The target was an HTH MerR-type domain-containing protein from Chloroflexota: MAKPQSSSAPIAQPSSSSNRISGVYVISVAARLVDMHPQTLRKYDKEGLVRPQRSEGSRRLYSDSDVERLRVIRRLADELGLNLNGVSLVLDLVRSLTDIVSLLESSPEVSDTRAARVAADELRQILSYVGAD

The starting design was a 74-residue minibinder: SEEEFEEEFEEFEDEMVELLRRGKFEELIRFIIEHAKSKEQAIFYLYDAMDAVDDDDIDYEELERMLEEMWRRR

Structure prediction before any mutation:
Amino acid sequence: MAKPQSSSAPIAQPSSSSNRISGVYVISVAARLVDMHPQTLRKYDKEGLVRPQRSEGSRRLYSDSDVERLRVIRRLADELGLNLNGVSLVLDLVRSLTDIVSLLESSPEVSDTRAARVAADELRQILSYVGAD
Amino acid sequence: SEEEFEEEFEEFEDEMVELLRRGKFEELIRFIIEHAKSKEQAIFYLYDAMDAVDDDDIDYEELERMLEEMWRRR
């Protein structure tokens, strides 16, 4: 039987096999995990870059996937020097490329072709340049 | 236990939220400092309370500066 997560702050400990669609981190913890100020996280929520779930008490609850998205944003801002508009553009492109890869891989009639496999591989390589794979 | 921690934190947070909603900023910061074991924990409590209220009219940087000053003087 798995241990309860009684030693953690008010967030549940993630597991590698669990479905994590609810929030797991309050804003101060999420901010510390990604080395950002909590006000930056609030700004990203208001501008639609990262929209965490809300608790009954209105607190922002960031999931593991929200934290990973914040890490990508930090990398784009710090390593590529992108301003917020640039970060937003790259995140939109990443989403579009990811959707295309998913399409190429989801249809057996398409995914079995050499062209589809090569295209998906090339797109995954592009995604890896920004750590979005 | 995790359930006991969550219940105690909710009661503590409810008082912080009440003080914050009433605009009693110095009283809020004193309450936080009385319960925090370090400045880092005090700042952590402050941001959780401010996020629970989520009021754009509150100057978050000013409250953080007040907390740091009052922590230093404690």

The site was rich in positive charge. From the binder's third helix and the loop after it, Asp51, Asp54 and Asp56 formed salt bridges with the target's Arg42, Lys46, Arg54 and Arg60. The binder's Phe44, Tyr47 and Tyr60 lay against a neighbouring target surface made of Ser28, His37, Pro38, Gln39 and Arg42.

All structures and binding outcomes here were predicted by computer, and none came from an experiment. Each candidate carried mutations in the parent, the best binder up to that point, and was compared with it.

## Candidate 1: positions 44 and 54

With Phe44→Trp and Asp54→Glu, predicted affinity was lower, and the parent stayed. In the third helix, Phe44 had rested against the target's Ser28, while Asp54 in the loop had bridged target Arg42, Arg54 and Arg60. A bulkier ring or a longer acid might have fitted poorly, but the candidate had no reliable pose to show which.

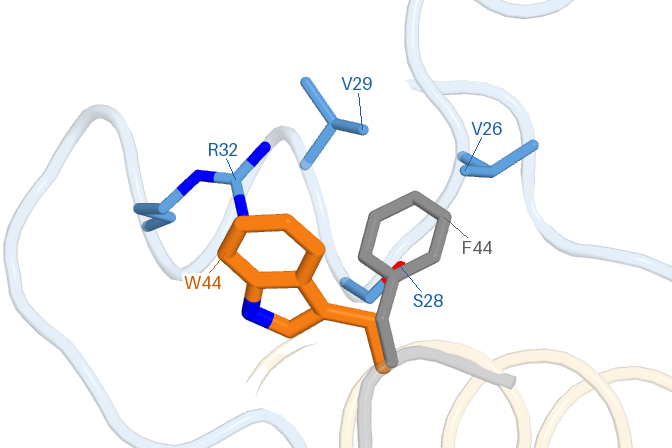
Phe44→Trp is overlaid on the parent's pose near target Ser28 and Val29, with the old side chain gray, the new one orange and target residues blue. These views use one predicted model apiece and draw its polar contacts as dashes; only those that persist from model to model count as bonds in the text.

## Candidate 2: positions 51 and 64

Asp51→Glu and Glu64→Leu made the modelled interaction much weaker. Asp51 had touched the target's Ile27 and held target Arg60 by both a salt bridge and a hydrogen bond to its backbone. Glutamate keeps the charge but reaches one carbon farther, which could spoil such a double grip. Leucine, in the fourth helix, could not replace Glu64's hydrogen bond to target His37. The new binding arrangement was uncertain.

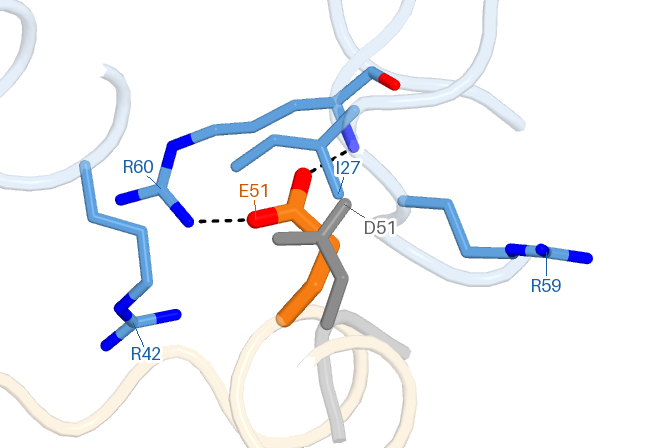
Asp51→Glu is shown with target Ile27, Arg42, Arg59 and Arg60.

## Candidate 3: positions 2 and 51

The modelled interface deteriorated sharply with Glu2→Tyr and Asp51→Trp. Glu2, in the first helix, had only grazed the target's Ala9. The likelier cause was tryptophan, which put a large neutral ring where an acid had paired with target Arg60, although no dependable pose emerged to confirm this.

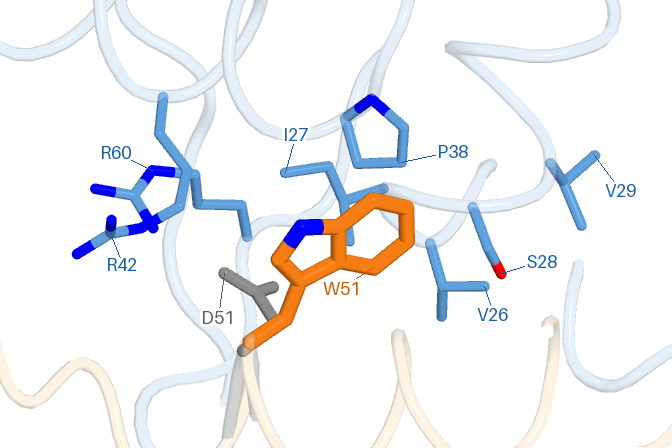
Asp51→Trp is overlaid on the parent's pose near target Ile27, Arg42 and Arg60.

## Candidate 4: positions 1 and 64

Ser1→Pro and Glu64→Leu left predicted affinity about the same, so the parent was retained. Neither serine nor proline engaged the target. Leu64 gave up the hydrogen bond to target His37, and the binder shifted, moving its Tyr47 ring from target His37 toward Ser28. That bond thus seemed dispensable, which pointed to Asp51→Glu as the problem in candidate 2.

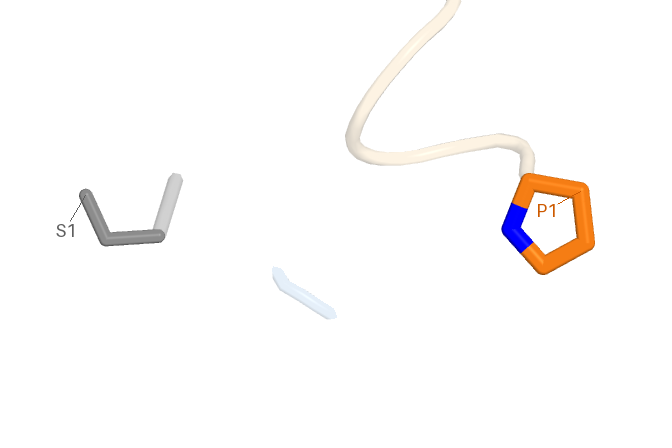
Ser1→Pro is shown with the parent overlaid on the new pose and no target residue close enough to draw.

## Candidate 5: positions 2, 54 and 60

Combining Glu2→Asp, Asp54→Pro and Tyr60→Phe weakened the modelled interaction. Position 2 had been peripheral, and phenylalanine preserved the fourth-helix ring that had lain against target Gln39 and Arg42. Proline, however, removed the charge facing the target's arginine cluster and restricted the loop backbone. It was the most plausible culprit, though the pose was unresolved.

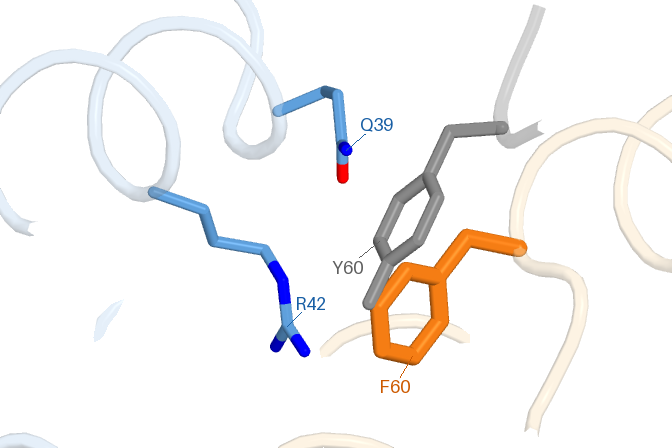
Tyr60→Phe is shown beside target Gln39 and Arg42.

## Candidate 6: positions 5, 51 and 64

Predicted affinity was far lower after Phe5→Trp, Asp51→Glu and Glu64→Asp, with no trustworthy placement of the binder. Phe5 had made no lasting target contact, and Glu64's hydrogen bond had already looked expendable. Glutamate at 51 again accompanied a large loss, suggesting that target Arg60 needed an acid of the right length.

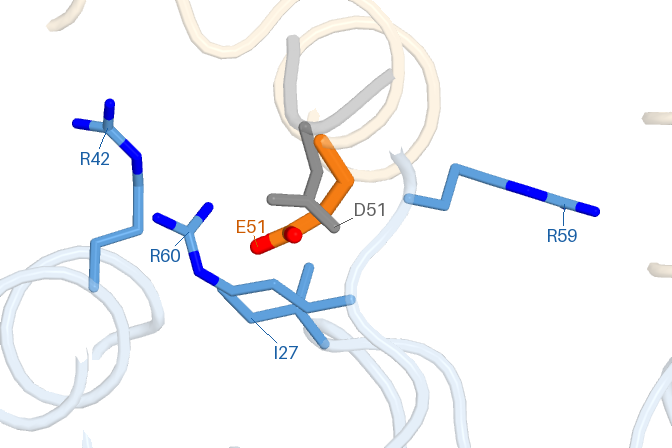
Asp51→Glu is overlaid on the parent's pose among target Ile27, Arg42, Arg59 and Arg60.

## Candidate 7: positions 44 and 56

Phe44→Tyr and Asp56→Gln caused the modelled interface to deteriorate. Tyrosine added a hydroxyl to the ring beside target Ser28, and neutral glutamine could not keep the loop's salt bridge to target Lys46. Either could have mattered, and the model settled on no clear pose.

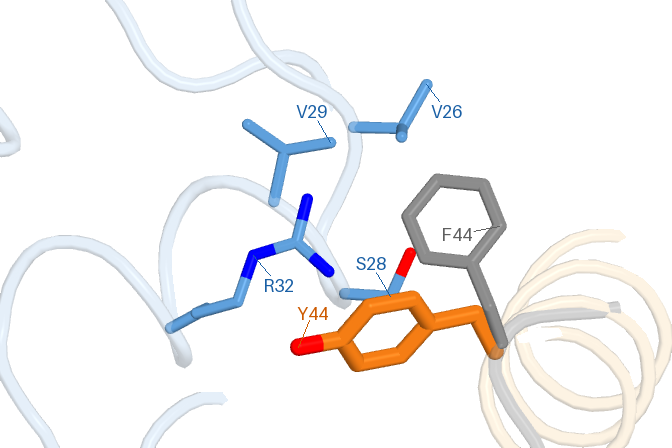
Phe44→Tyr is overlaid on the parent's pose near target Val26, Ser28, Val29 and Arg32.

## Candidate 8: positions 2, 52 and 60

With Glu2→Val, Ala52→Val and Tyr60→Trp, the modelled interaction got much stronger, and this candidate became the parent. Trp60 kept tyrosine's contacts with target Gln39 and Arg42 and also reached Pro38, as its broader ring would allow. Val52, in the third helix, offered more nonpolar surface to target Arg59, which alanine had already touched. Val2 made no persistent contact.

The binder also shifted: its Glu40 paired with target Arg32, Asp48 met target Val26, and Tyr47 moved from target His37 to Ser28. Fuller packing plausibly explained the gain, but no mutation could be credited alone.

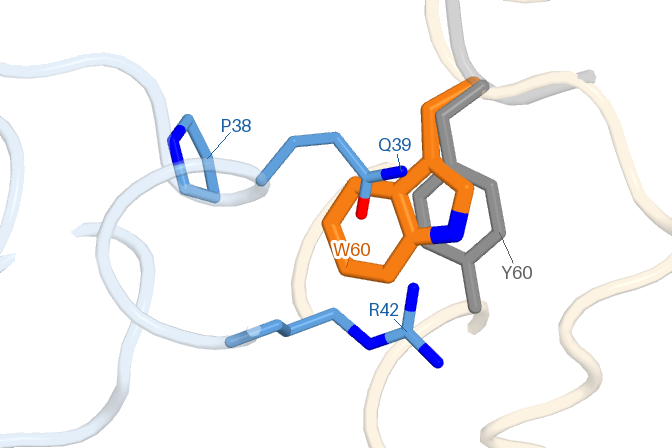
Tyr60→Trp is shown with target Pro38, Gln39 and Arg42, the earlier binder overlaid on the new pose.

## Candidate 9: positions 7 and 47

Glu7→Arg and Tyr47→Phe produced no appreciable change in predicted affinity and were not adopted. Position 7 stayed clear of the target. In a shifted pose, Phe47 kept the contact with target Pro38 and exchanged Ser28 for His37. The ring apparently mattered more than its hydroxyl.

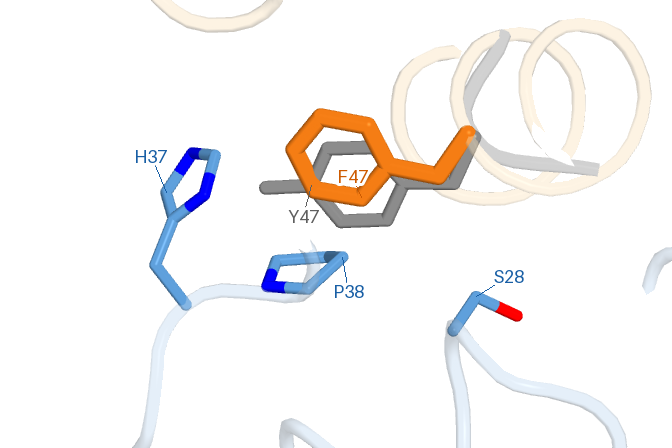
Tyr47→Phe is shown with target Ser28, His37 and Pro38, the parent overlaid on the new pose.

## Candidate 10: positions 7, 9 and 56

The modelled interaction became far weaker with Glu7→Gln, Phe9→Trp and Asp56→Ile. Glu7 had been uninvolved, but Phe9, in the first helix, had leaned on target Arg59, and Asp56 in this parent bridged target Arg42 and Lys46. Crowding by tryptophan or the loss of the acid could have been responsible; the new contacts could not be reliably determined.

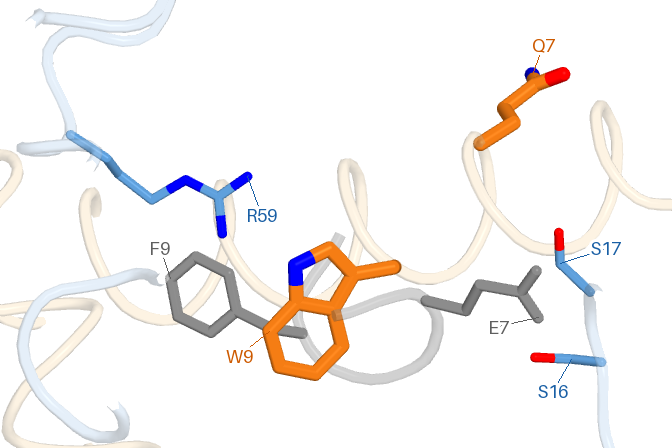
Phe9→Trp and Glu7→Gln are overlaid on the parent's pose near target Ser16, Ser17 and Arg59.

## Candidate 11: positions 47, 54 and 55

Tyr47→Glu, Asp54→Glu and Asp55→Leu lowered predicted affinity greatly. Together they removed the ring covering target Ser28 and Pro38, lengthened the acid in the arginine cluster, and took away a loop charge that had brushed target Arg42. Without a credible pose, these effects could not be separated.

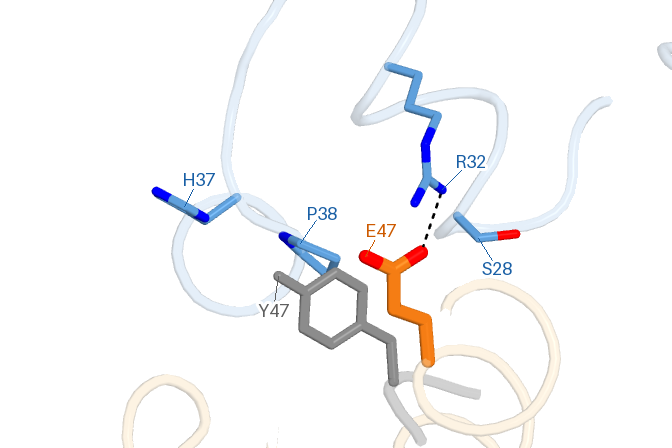
Tyr47→Glu is shown with target Ser28, Arg32, His37 and Pro38.

## Candidate 12: positions 20, 60 and 61

After Leu20→Ala, Trp60→Glu and Glu61→Phe, the modelled interface deteriorated markedly. Glu60 still touched target Gln39 and formed a salt bridge with Arg42, but lost tryptophan's packing against Pro38 and Arg42. Phe61 reached target His37, and the binder shifted. The new contacts seemed a poor substitute for the large ring, although shortening Leu20, away from the interface, might also have loosened the binder's fold.

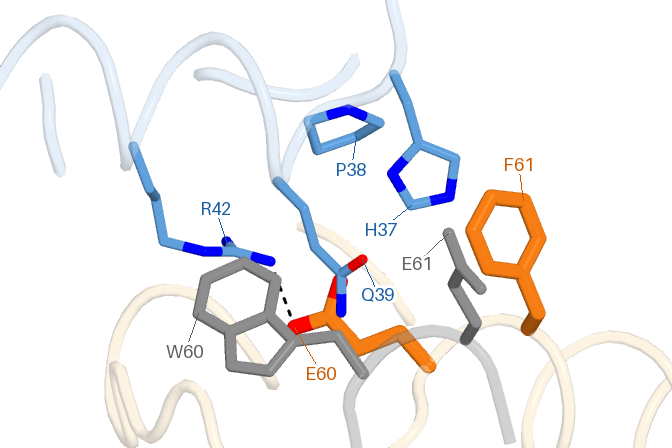
Trp60→Glu and Glu61→Phe are shown with target His37, Pro38, Gln39 and Arg42.

## Candidate 13: positions 3 and 7

Predicted affinity held roughly steady with Glu3→Leu and Glu7→Tyr, and the parent stayed. Neither glutamate had engaged the target. In a shifted pose, Leu3 skimmed target Arg32 and Tyr7 skimmed target Gln13 and Arg59, contacts probably too glancing to help.

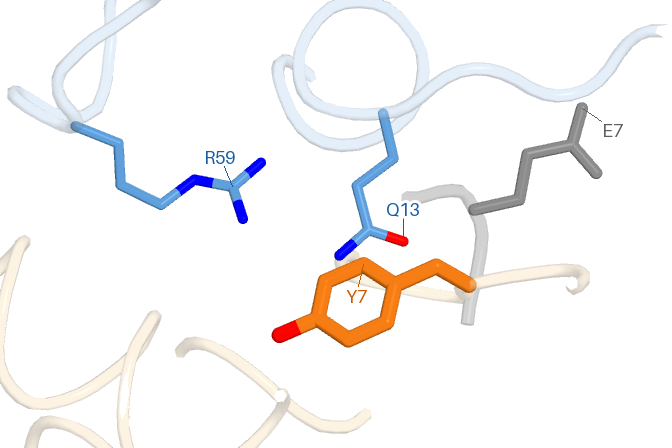
Glu7→Tyr is shown with target Gln13 and Arg59, the parent overlaid on the new pose.

## Candidate 14: positions 9 and 48

Phe9→His and Asp48→Glu left the modelled interaction considerably weaker. The smaller, more polar His9 lost phenylalanine's contact with target Arg59. Glu48, in the third helix, kept neither aspartate's contact with target Val26 nor its hydrogen bonds to the Ser28 side chain and backbone. The binder moved, and its Trp60 came away from target Pro38 and Arg42. Either mutation could have started this rearrangement.

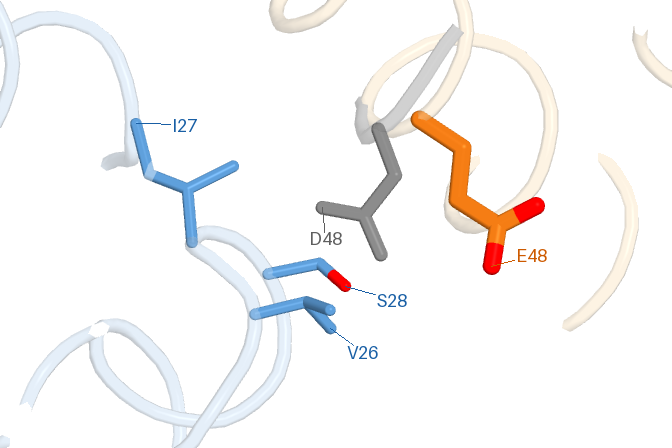
Asp48→Glu is shown with target Val26, Ile27 and Ser28.

## Candidate 15: positions 47 and 48

With Tyr47→Phe and Asp48→Glu, predicted affinity was higher, and both passed into a new parent. Phe47 added target His37 to its contacts with Ser28 and Pro38. Glu48 preserved the Val26 contact and the Ser28 hydrogen bonds, and its longer side chain reached a salt bridge with target Arg59. The binder's Glu6 also paired with that arginine, while Phe44 moved onto target Val26.

Glutamate at 48 was therefore not inherently harmful. Its effect may have depended on keeping Phe9, on gaining Phe47, or on both.

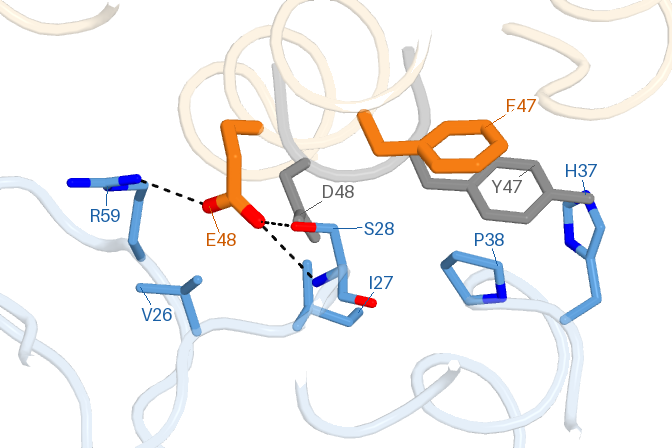
Asp48→Glu and Tyr47→Phe are shown with target Val26, Ile27, Ser28, His37, Pro38 and Arg59.

## Candidate 16: positions 3, 7 and 30

The modelled interface was essentially unchanged by Glu3→Ala, Glu7→Arg and Arg30→Asp, so none was kept. Only a faint contact between Glu3 and target Arg20 disappeared. Positions 7 and 30, the latter in the second helix, stayed off the target, which probably explained why their charge reversals were tolerated.

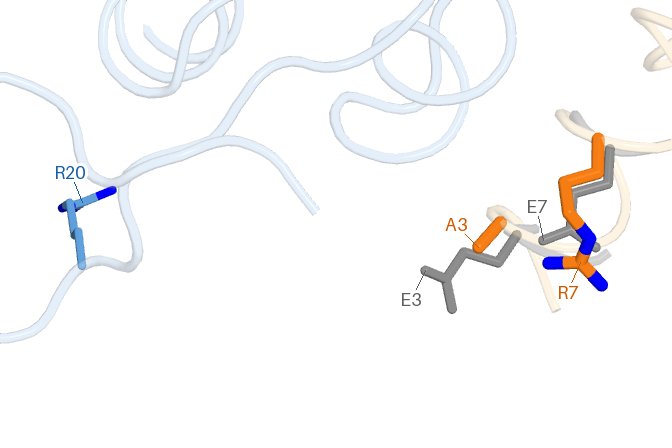
Glu3→Ala and Glu7→Arg are shown with target Arg20.

## Candidate 17: positions 5, 7 and 17

Phe5→Met, Glu7→Arg and Val17→Leu brought much lower predicted affinity. None of these first-helix positions held the target before or after, so their contacts did not explain the loss. Yet the pose shifted, separating the binder's Trp60 from target Pro38 and Arg42, and Phe47 from target Ser28. Since Arg7 had been tolerated earlier, Met5 or Leu17 may have disturbed the binder's internal packing.

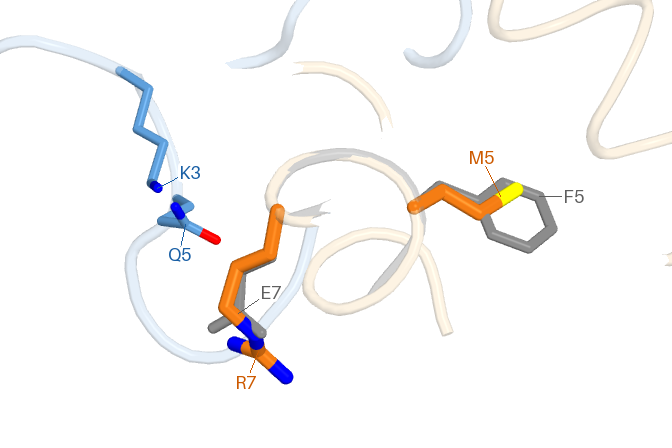
Glu7→Arg and Phe5→Met are shown with target Lys3 and Gln5, the parent overlaid on the new pose.

## The final design and its target

Candidate 15 was the best overall, with a confidently modelled interface and far higher predicted affinity than the starting design. It carried Glu2→Val, Tyr47→Phe, Asp48→Glu, Ala52→Val and Tyr60→Trp.

Its sequence was: SVEEFEEEFEEFEDEMVELLRRGKFEELIRFIIEHAKSKEQAIFYLFEAMDVVDDDDIDWEELERMLEEMWRRR

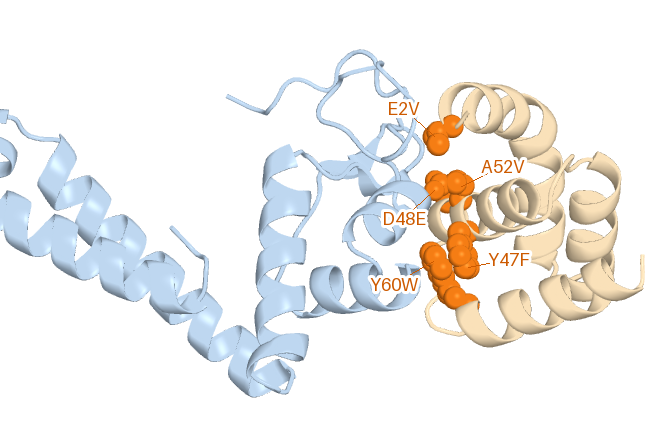
The final complex is shown with the target pale blue, the binder pale orange and the mutated side chains as orange spheres.

The predictions favored short acids facing the target's basic cluster: Asp51 against Arg60, Asp54 among Arg42, Arg54 and Arg60, and Asp56 between Arg42 and Lys46. At binder position 48, a longer glutamate could link target Ser28 and Arg59, at least alongside Phe9 and Phe47.

They also favored broad packing beside those charges, with Trp60 over target Pro38, Gln39 and Arg42, and Phe47 over target Ser28, His37 and Pro38. The binder's Phe9 and Val52 flanked target Arg59, Phe44 covered target Val26, and Val2 met target Pro14 and Val29. Binder positions 3 and 7 tolerated varied side chains.

Although mutations were always tested in combination, the predictions argued against lengthening or neutralizing the acids at 51, 54 and 56, replacing the rings at 47 and 60 with acids, altering Phe9 or Phe44, and disturbing the nonpolar residues that probably supported the binder's own fold.